The target is the ribosome maturation factor RimM from Acidobacteriota: MRSPSPSQDEDPFSPPQSELFAIARLTKTRGLRGEVVAHLLTDHPERFAKLHQVYVQRPDGELVVLQLERHWFHQGRIILKFVGYDTIEQAQQLVGGIVKIGREELVELGEDEYFHFQLIGCQVVTRSGTPIGTVTEIMETAGTPLLVVHDEHGGEHLIPFAKSICSDVDVQAKLIRIDPPEGLLEL

The starting binder is a 92-residue minibinder: EEEEEEEEEFLERLLRIRWFYENYPFLIAVIDARIKRIEKKVDKSKSKKARKQFRLARQLYEAMKEKSGNPEEALELFIQLVDVLSMLLKSQ

The two are predicted to dock like this:
């Protein structure tokens, strides 16, 4: 016998999984009314206030479309409440799942904020136009994220993704212009 | 002329200390990440020389952080640290 699911069925017109982007990992239930604690996978958790429809890929691989009813922050974690998930048993079905959004939801999050997938593949140049390399990875830190940039000679540069250093970010053109403090690139 | 050059060198040192202080959070983030990435490479290489140099880099890093209230001393340790890290990256 399969576990019961909420009355919401999976949207028959679901986007391909390669176009979905992870923003949180659901780690445990909280309280008695269907709340789920999540570990954030985005540097801009305030963007959750603009989200309404999300996807959750459950641990068994099933992808469901859910409405985000409420969210709030507690002790460095985010707590999520989904429509139709009102009991511990229902919320437990989501534990271990990954919250994802489609490209359409990214447009709603705003133009001055970026997910990691938008930055990977960007060419990095200095203010004068000198090429540095291509973003291959984003490293999370306790503070600002770092762009991992590889040049054509196998060199690796770690560049803080901060407004004072990454002066122009154009994800459409796949171009990031930097103005780092003298000596930073040699680290 | 000799006094003029000494004053210019003093000013340049003060400007580098100011630069170090103003950028310290960025420097710490980059160095911390660099150390983690080098540690992975050193573990795979099995080189005793690389492991000794990595231990020195970690010691310099911790010493630099302990001297955060003395920017001139911390900057000197930072310069030594960058040199050791640079050699580790090139030897890989």
């Amino acid at each position: 016998m399969r576990s019961p699911s909420p009355s919401q069925d999976e949207d028959p017109f679901s986007p391909p999984q390669s176009e979905l982007f992870a923003i949180a990992r659901l780690t445990k239930t909280r309280g008695l009314r269907g709340e789920v604690v999540a570990h954030l996978l985005t540097d801009h958790p305030e963007r959750f206030a603009k989200l309404h429809q999300v996807y959750v890929q459950r641990p068994d691989g099933e992808l469901v479309v859910l409405q985000l009813e409420r969210h709030w922050f507690h002790q460095g974690r985010i707590i999520l409440k989904f429509v139709g998930y009102d009991t511990i048993e229902q919320a437990q079905q989501l534990v271990g799942g990954i919250v994802k959004i489609g490209r359409e939801e990214l447009v709603e999050l705003g133009e001055d904020e970026y997910f990691h997938f938008q930055l990977i593949g960007c060419q990095v140049v200095t203010r004068s136009g000198t090429p540095i390399g291509t973003v291959t990875e984003i490293m999370e830190t306790a503070g600002t994220p770092l762009l991992v940039v590889h040049d054509e000679h196998g060199g690796e540069h770690l560049i803080p993704f901060a407004k004072s250093i990454c002066s122009d970010v154009d994800v459409q053109a796949k171009l990031i212009r930097i103005d780092p403090p003298e000596g930073l690139l040699e680290l | 002329e000799e006094e003029e050059e000494e004053e210019e060198e003093f000013l340049e040192r003060l400007l580098r200390i100011r630069w170090f202080y103003e950028n310290y959070p960025f420097l710490i983030a980059v160095i911390d990440a660099r150390i983690k990435r080098i540690e992975k490479k050193v573990d795979k290489s099995k080189s005793k020389k690389a492991r000794k140099q990595f231990r020195l880099a970690r010691q310099l890093y911790e010493a630099m952080k302990e001297k955060s209230g003395n920017p001139e001393e911390a900057l000197e340790l930072f310069i030594q640290l960058v040199d050791v890290l640079s050699m580790l990256l090139k030897s890989q």

The site lies near the end of the target chain. It includes strand residues M139, E156, L158 and P160, loop residues A162 and I165, and the stretch from P181 to the terminal L187. The binder meets it mainly with helix 1, while helix 3 reaches L187. All structures and binding outcomes here are computed, and none is measured.

The baseline is the best design so far, initially the starting binder, and each mutant is built from it and compared with it.

Q: Is F78M worth making in the binder?

A: Not for binding, as no change is predicted. F78, on helix 3, rests against the target's L187. Methionine makes no lasting contact, and the binder's F26 also loses the target's T144, so these contacts appear dispensable. The baseline stays.

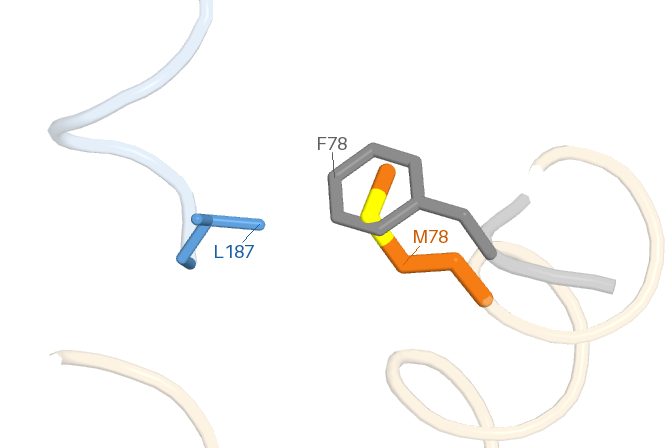
F78M beside target L187, with the old side chain gray, the new one orange and target residues blue. These views use one predicted model apiece and draw its polar contacts as dashes; the discussion ignores those that don't recur across predictions.

Q: Is binding preserved, improved or reduced following I17A?

A: Reduced, in the prediction, so I17 stays. Neither side chain at this helix 1 position has a steady target contact, leaving the loss unexplained by the interface. Isoleucine may support the binder's own fold.

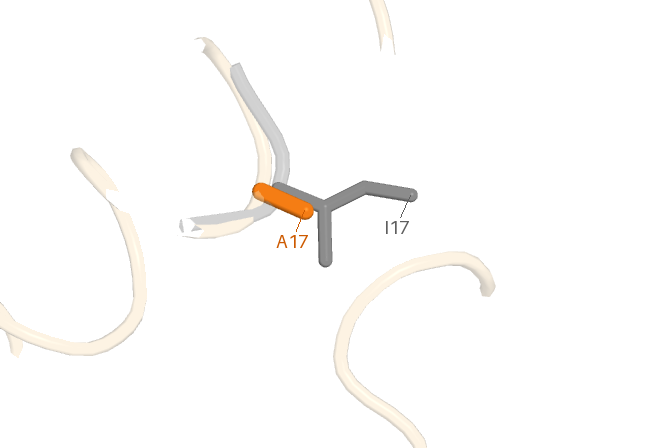
I17A, with no target residue close enough to draw.

Q: The claim is that R34D binds better than the baseline. Agree or disagree?

A: Disagree; predicted binding is far worse. R34, on helix 1, forms a salt bridge with the target's E156, hydrogen-bonds to the backbone of E156 and L187, and lies against L158 and L187. With aspartate, no reliable binding arrangement emerges. A short, negative side chain probably cannot replace those bonds and repels E156. R34 stays.

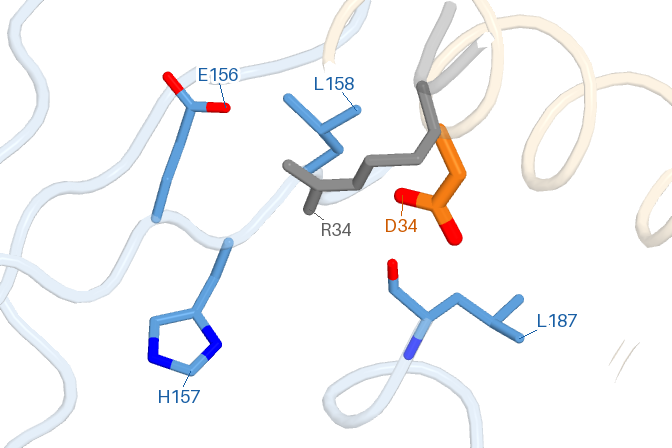
R34D overlaid on the earlier pose, near target E156, H157, L158 and L187.

Q: Does W19K strengthen or weaken the complex?

A: It strengthens the modelled complex greatly and becomes the baseline. W19, on helix 1, lies against the target's P181 and E182, whereas lysine has no steady contact. Elsewhere, the binder's R16 gains contact with E182, and F78 with the target's G183. Removing the bulky ring may let the helices settle better, and a positive charge may suit this acidic neighbourhood.

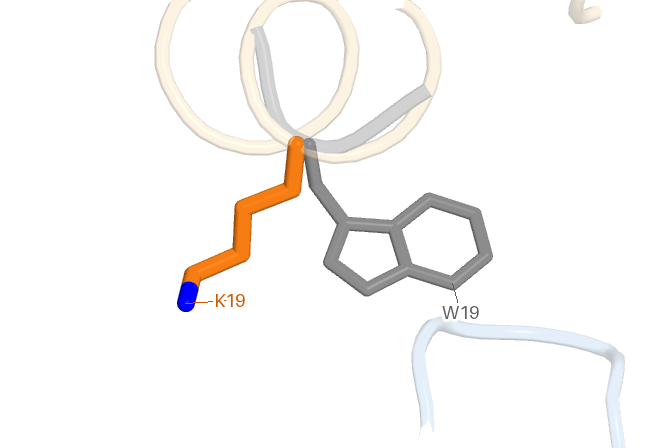
W19K with the old binder overlaid on the new pose and no target residue close enough to draw.

Q: Is the V30I mutant worse at binding than the baseline?

A: Yes, it is predicted to be far worse, and V30 stays. From helix 1, both valine and isoleucine touch the target's L158, P160, L184 and L187, so the contacts alone do not explain the drop. This hydrophobic pocket may fit valine too closely to take an extra carbon.

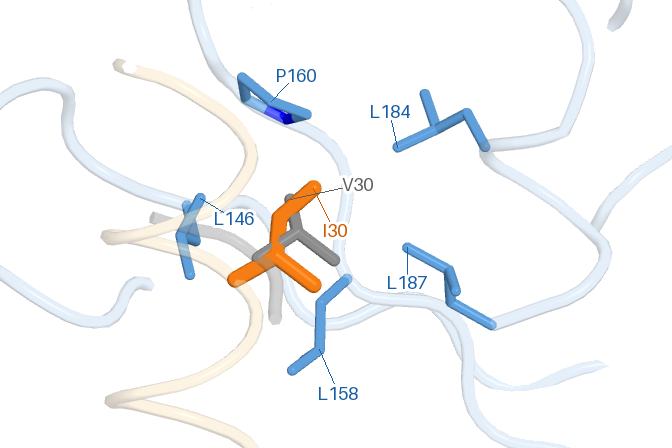
V30I among target L146, L158, P160, L184 and L187.

Q: Does L27M make the binder stick better?

A: No, predicted binding stays roughly level, and L27 is kept. On helix 1, leucine touches the target's L184, and methionine adds P181. The binder's L85 and L89 gain contact with L187, but V30 loses L158 and F78 loses L187. These changes may simply offset one another.

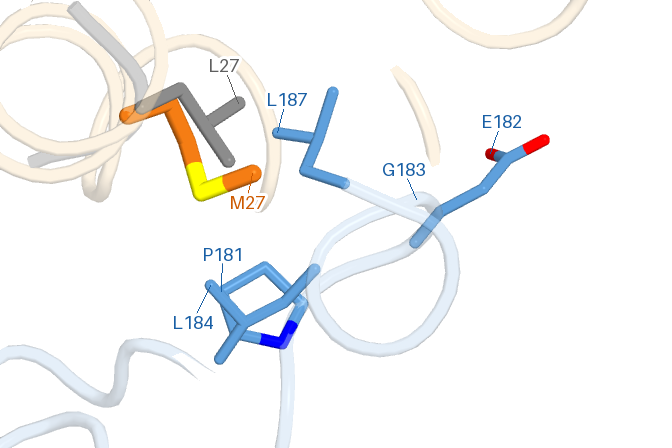
L27M near target P181, L184 and L187.

Q: Would R34M be worth trying?

A: Probably not; binding is predicted to fall. Methionine keeps arginine's packing against the target's L158 and L187 but loses the salt bridge and backbone hydrogen bonds. The binder's I31 and F78 also lose L187, while K19 gains bonds to the target's D179 and P180. Arginine's charged tip evidently matters, and R34 stays.

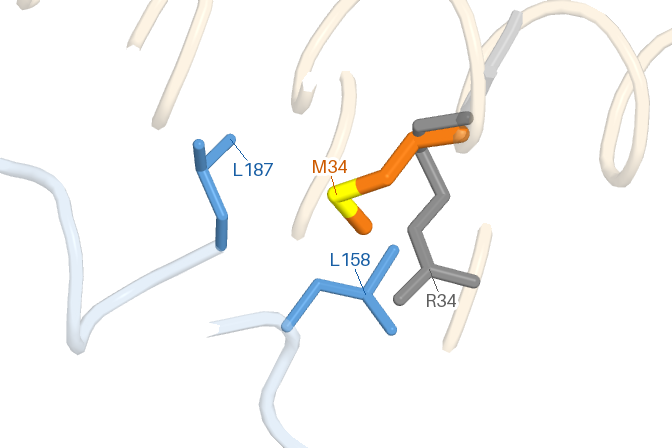
R34M near target L158 and L187, with the old binder overlaid on the new pose.

Q: Does V30E preserve, improve or reduce binding?

A: It sharply reduces predicted binding and is discarded. Valine sits among the target's L158, P160, L184 and L187, but with glutamate the complex cannot be modelled reliably. Burying a charge there is probably costly, and glutamate, like isoleucine, is larger than valine.

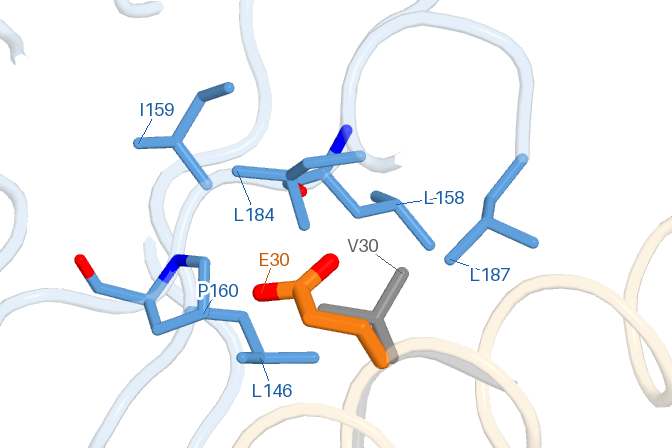
V30E overlaid on the earlier pose, among target L158, P160, L184 and L187.

Q: Suppose someone says N23D is a better binder than the baseline. Do you agree?

A: No, the two are predicted to be about equal, so N23 stays. Asparagine and aspartate are similar in shape, and both touch the target's P181 from helix 1. The binder's L27 also gains contact with P181. The added charge seems tolerated here.

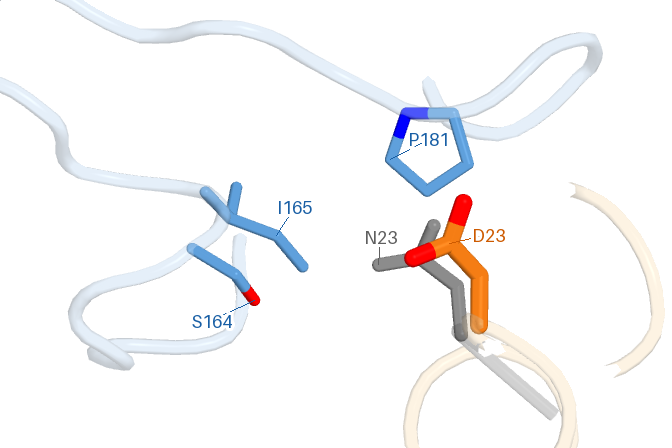
N23D near target S164, I165 and P181.

Q: Is the complex stronger or weaker with F26R?

A: Weaker, by prediction, and F26 stays. This helix 1 ring covers the target's T144, P160, A162 and I165. Arginine keeps all but T144 and hydrogen-bonds to S164. Elsewhere in the binder, N23 also bonds to S164 and K19 reaches D179 and P181, while R16 loses E182. The new polar bonds apparently cannot replace a ring on this largely nonpolar patch.

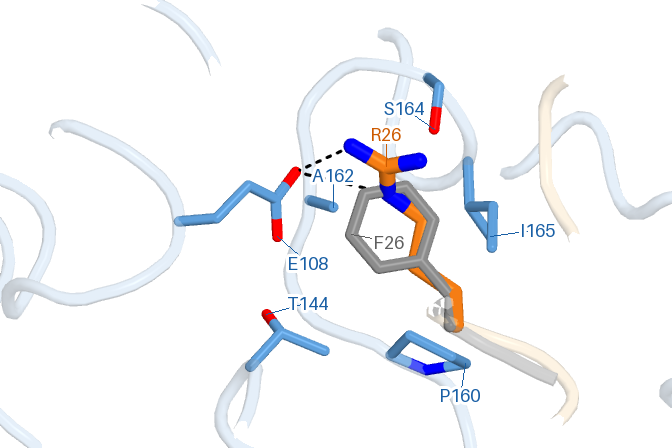
F26R near target T144, P160, A162, S164 and I165, with the old binder overlaid on the new pose.

Q: Does I31F bind worse than the baseline?

A: Yes, it is predicted to, so I31 stays. Isoleucine, on helix 1, packs against the target's L187, which phenylalanine only grazes. The binder's V82 loses L187 too, suggesting that the rigid ring disturbs the fit around that leucine.

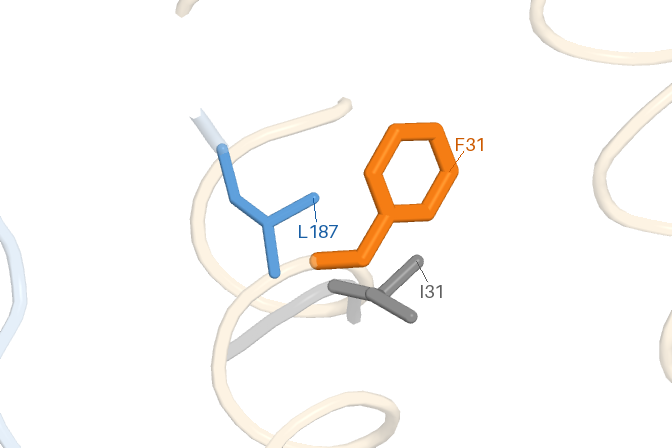
I31F beside target L187.

Q: What is your view of R34A: does it help the binder stick?

A: No, it makes predicted binding worse and is dropped. Alanine keeps none of arginine's contacts with the target's E156, L158 and L187. The binder shifts, I31 loses L187, and K19 engages the target's D179, P180 and P181. As with methionine, those gains do not seem to make up for arginine's bonds.

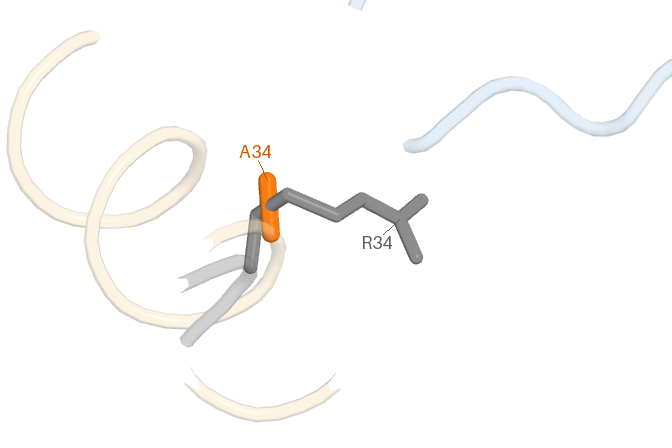
R34A with the old binder overlaid on the new pose and no target residue close enough to draw.

Q: How about L27V? Is it worth it?

A: Not for binding; no change is expected, and L27 stays. The shorter valine gives up leucine's packing on the target's L184, only brushing it and P181. Meanwhile the binder's K19 reaches D179 and P181, and N23 hydrogen-bonds to S164. With methionine also tolerated, position 27 seems to accept varied hydrophobic shapes.

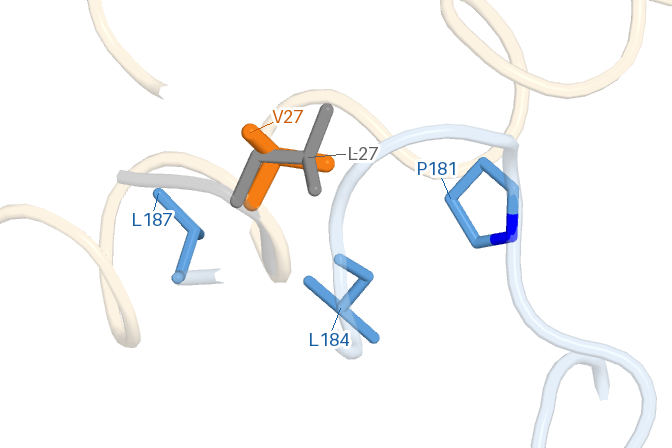
L27V near target P181, L184 and L187.

Q: With R34D tried again, is binding preserved, improved or reduced?

A: Greatly reduced in the prediction, as before, and R34 stays. Arginine's hold on the target's E156, L158 and L187 again gives way to no dependable pose. Aspartate fares worse than methionine or alanine, consistent with repulsion from E156 adding to the lost bonds.

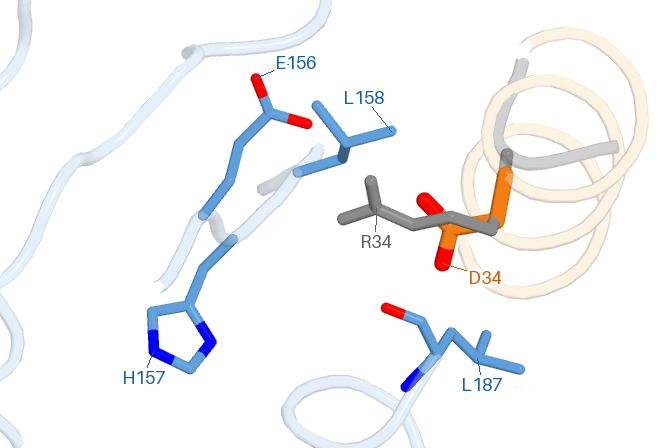
R34D overlaid on the earlier pose, beside target E156, H157, L158 and L187.

Q: A33M is said to bind better than the baseline. Agree or disagree?

A: Disagree; predicted binding is about equal, and A33 stays. From helix 1, alanine only skims the target's M139, L146 and L158. Methionine packs against M139 and L158, and the binder's K19 gains bonds to D179 and P180. There appears to be room here, but little reward for filling it.

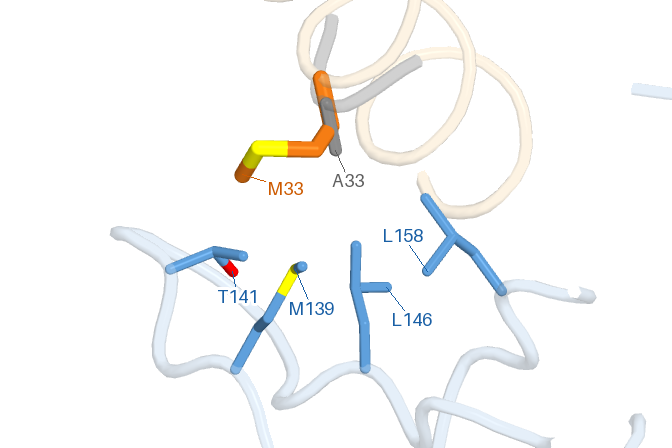
A33M near target M139, T141, L146 and L158.

Q: Does L89K strengthen or weaken the complex?

A: It strengthens the modelled complex and joins W19K in the baseline. L89, on helix 3, makes only glancing contact with the target's E186 and L187. Lysine packs against L187 and hydrogen-bonds to the backbone of E156, L185 and L187. Its long side chain and amino tip probably help pin the target's chain end beside the strand carrying E156.

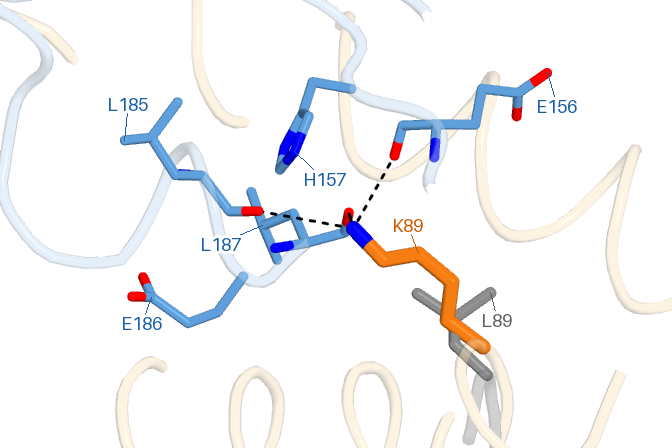
L89K near target E156, H157, L185, E186 and L187.

Q: Is N23F a worse binder than the baseline?

A: No, they are predicted to be comparable, and N23 stays. Phenylalanine keeps asparagine's contact with the target's P181 and adds S164 and I165, while the binder's I79 loses E182. Since aspartate is also tolerated, this position seems to demand no particular chemistry.

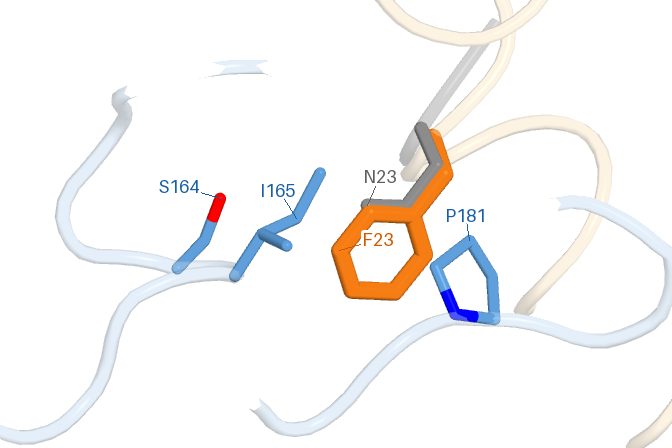
N23F beside target S164, I165 and P181.

Q: Would R16Y make the binder stick better?

A: No, predicted binding stays roughly where it is, and R16 is kept. Arginine, on helix 1, packs against the target's E182 and forms a salt bridge with it. Tyrosine keeps only the packing, and the binder's I79 loses E182. That salt bridge apparently contributes little.

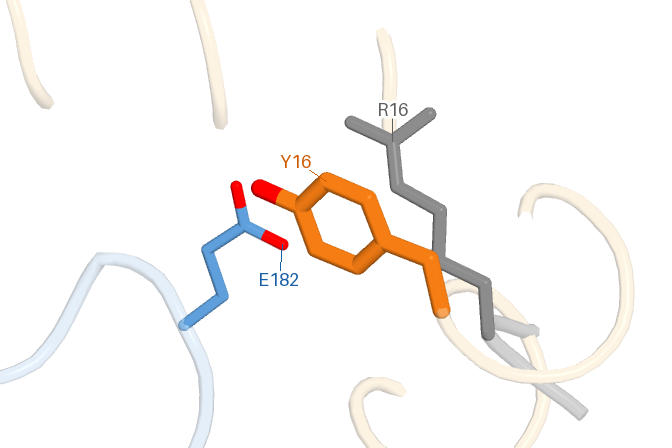
R16Y beside target E182.

The best design overall is W19K+L89K, with a confidently modelled interface and far better predicted binding than the start: EEEEEEEEEFLERLLRIRKFYENYPFLIAVIDARIKRIEKKVDKSKSKKARKQFRLARQLYEAMKEKSGNPEEALELFIQLVDVLSMLKKSQ

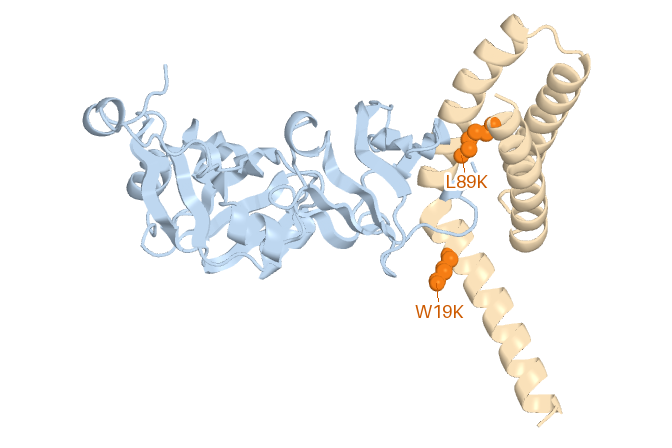
The final complex, with the target pale blue, the binder pale orange and the W19K and L89K side chains as orange spheres.

Against this target, the predictions favor a closely fitted hydrophobic core. Binder position 30 wants a small valine among the target's L158, P160, L184 and L187. Position 26 prefers phenylalanine over the patch around P160, A162 and I165, and position 31 prefers isoleucine against L187.

Beside that core, they favor long, positive side chains that bond to the target's backbone at E156 and its chain end: arginine at binder position 34, which also pairs with E156's charge, and lysine at 89. Lysine is much preferred to tryptophan at 19, and I17 is worth keeping despite having no steady target contact.

Binder positions 16, 23, 27, 33 and 78 tolerate the substitutions tried, and extra contacts there bring no predicted gain. The changes to avoid most are a larger or charged residue at 30 and a negative charge at 34. The predictions also disfavor a neutral residue at 34, arginine at 26 and a bulky ring at 31.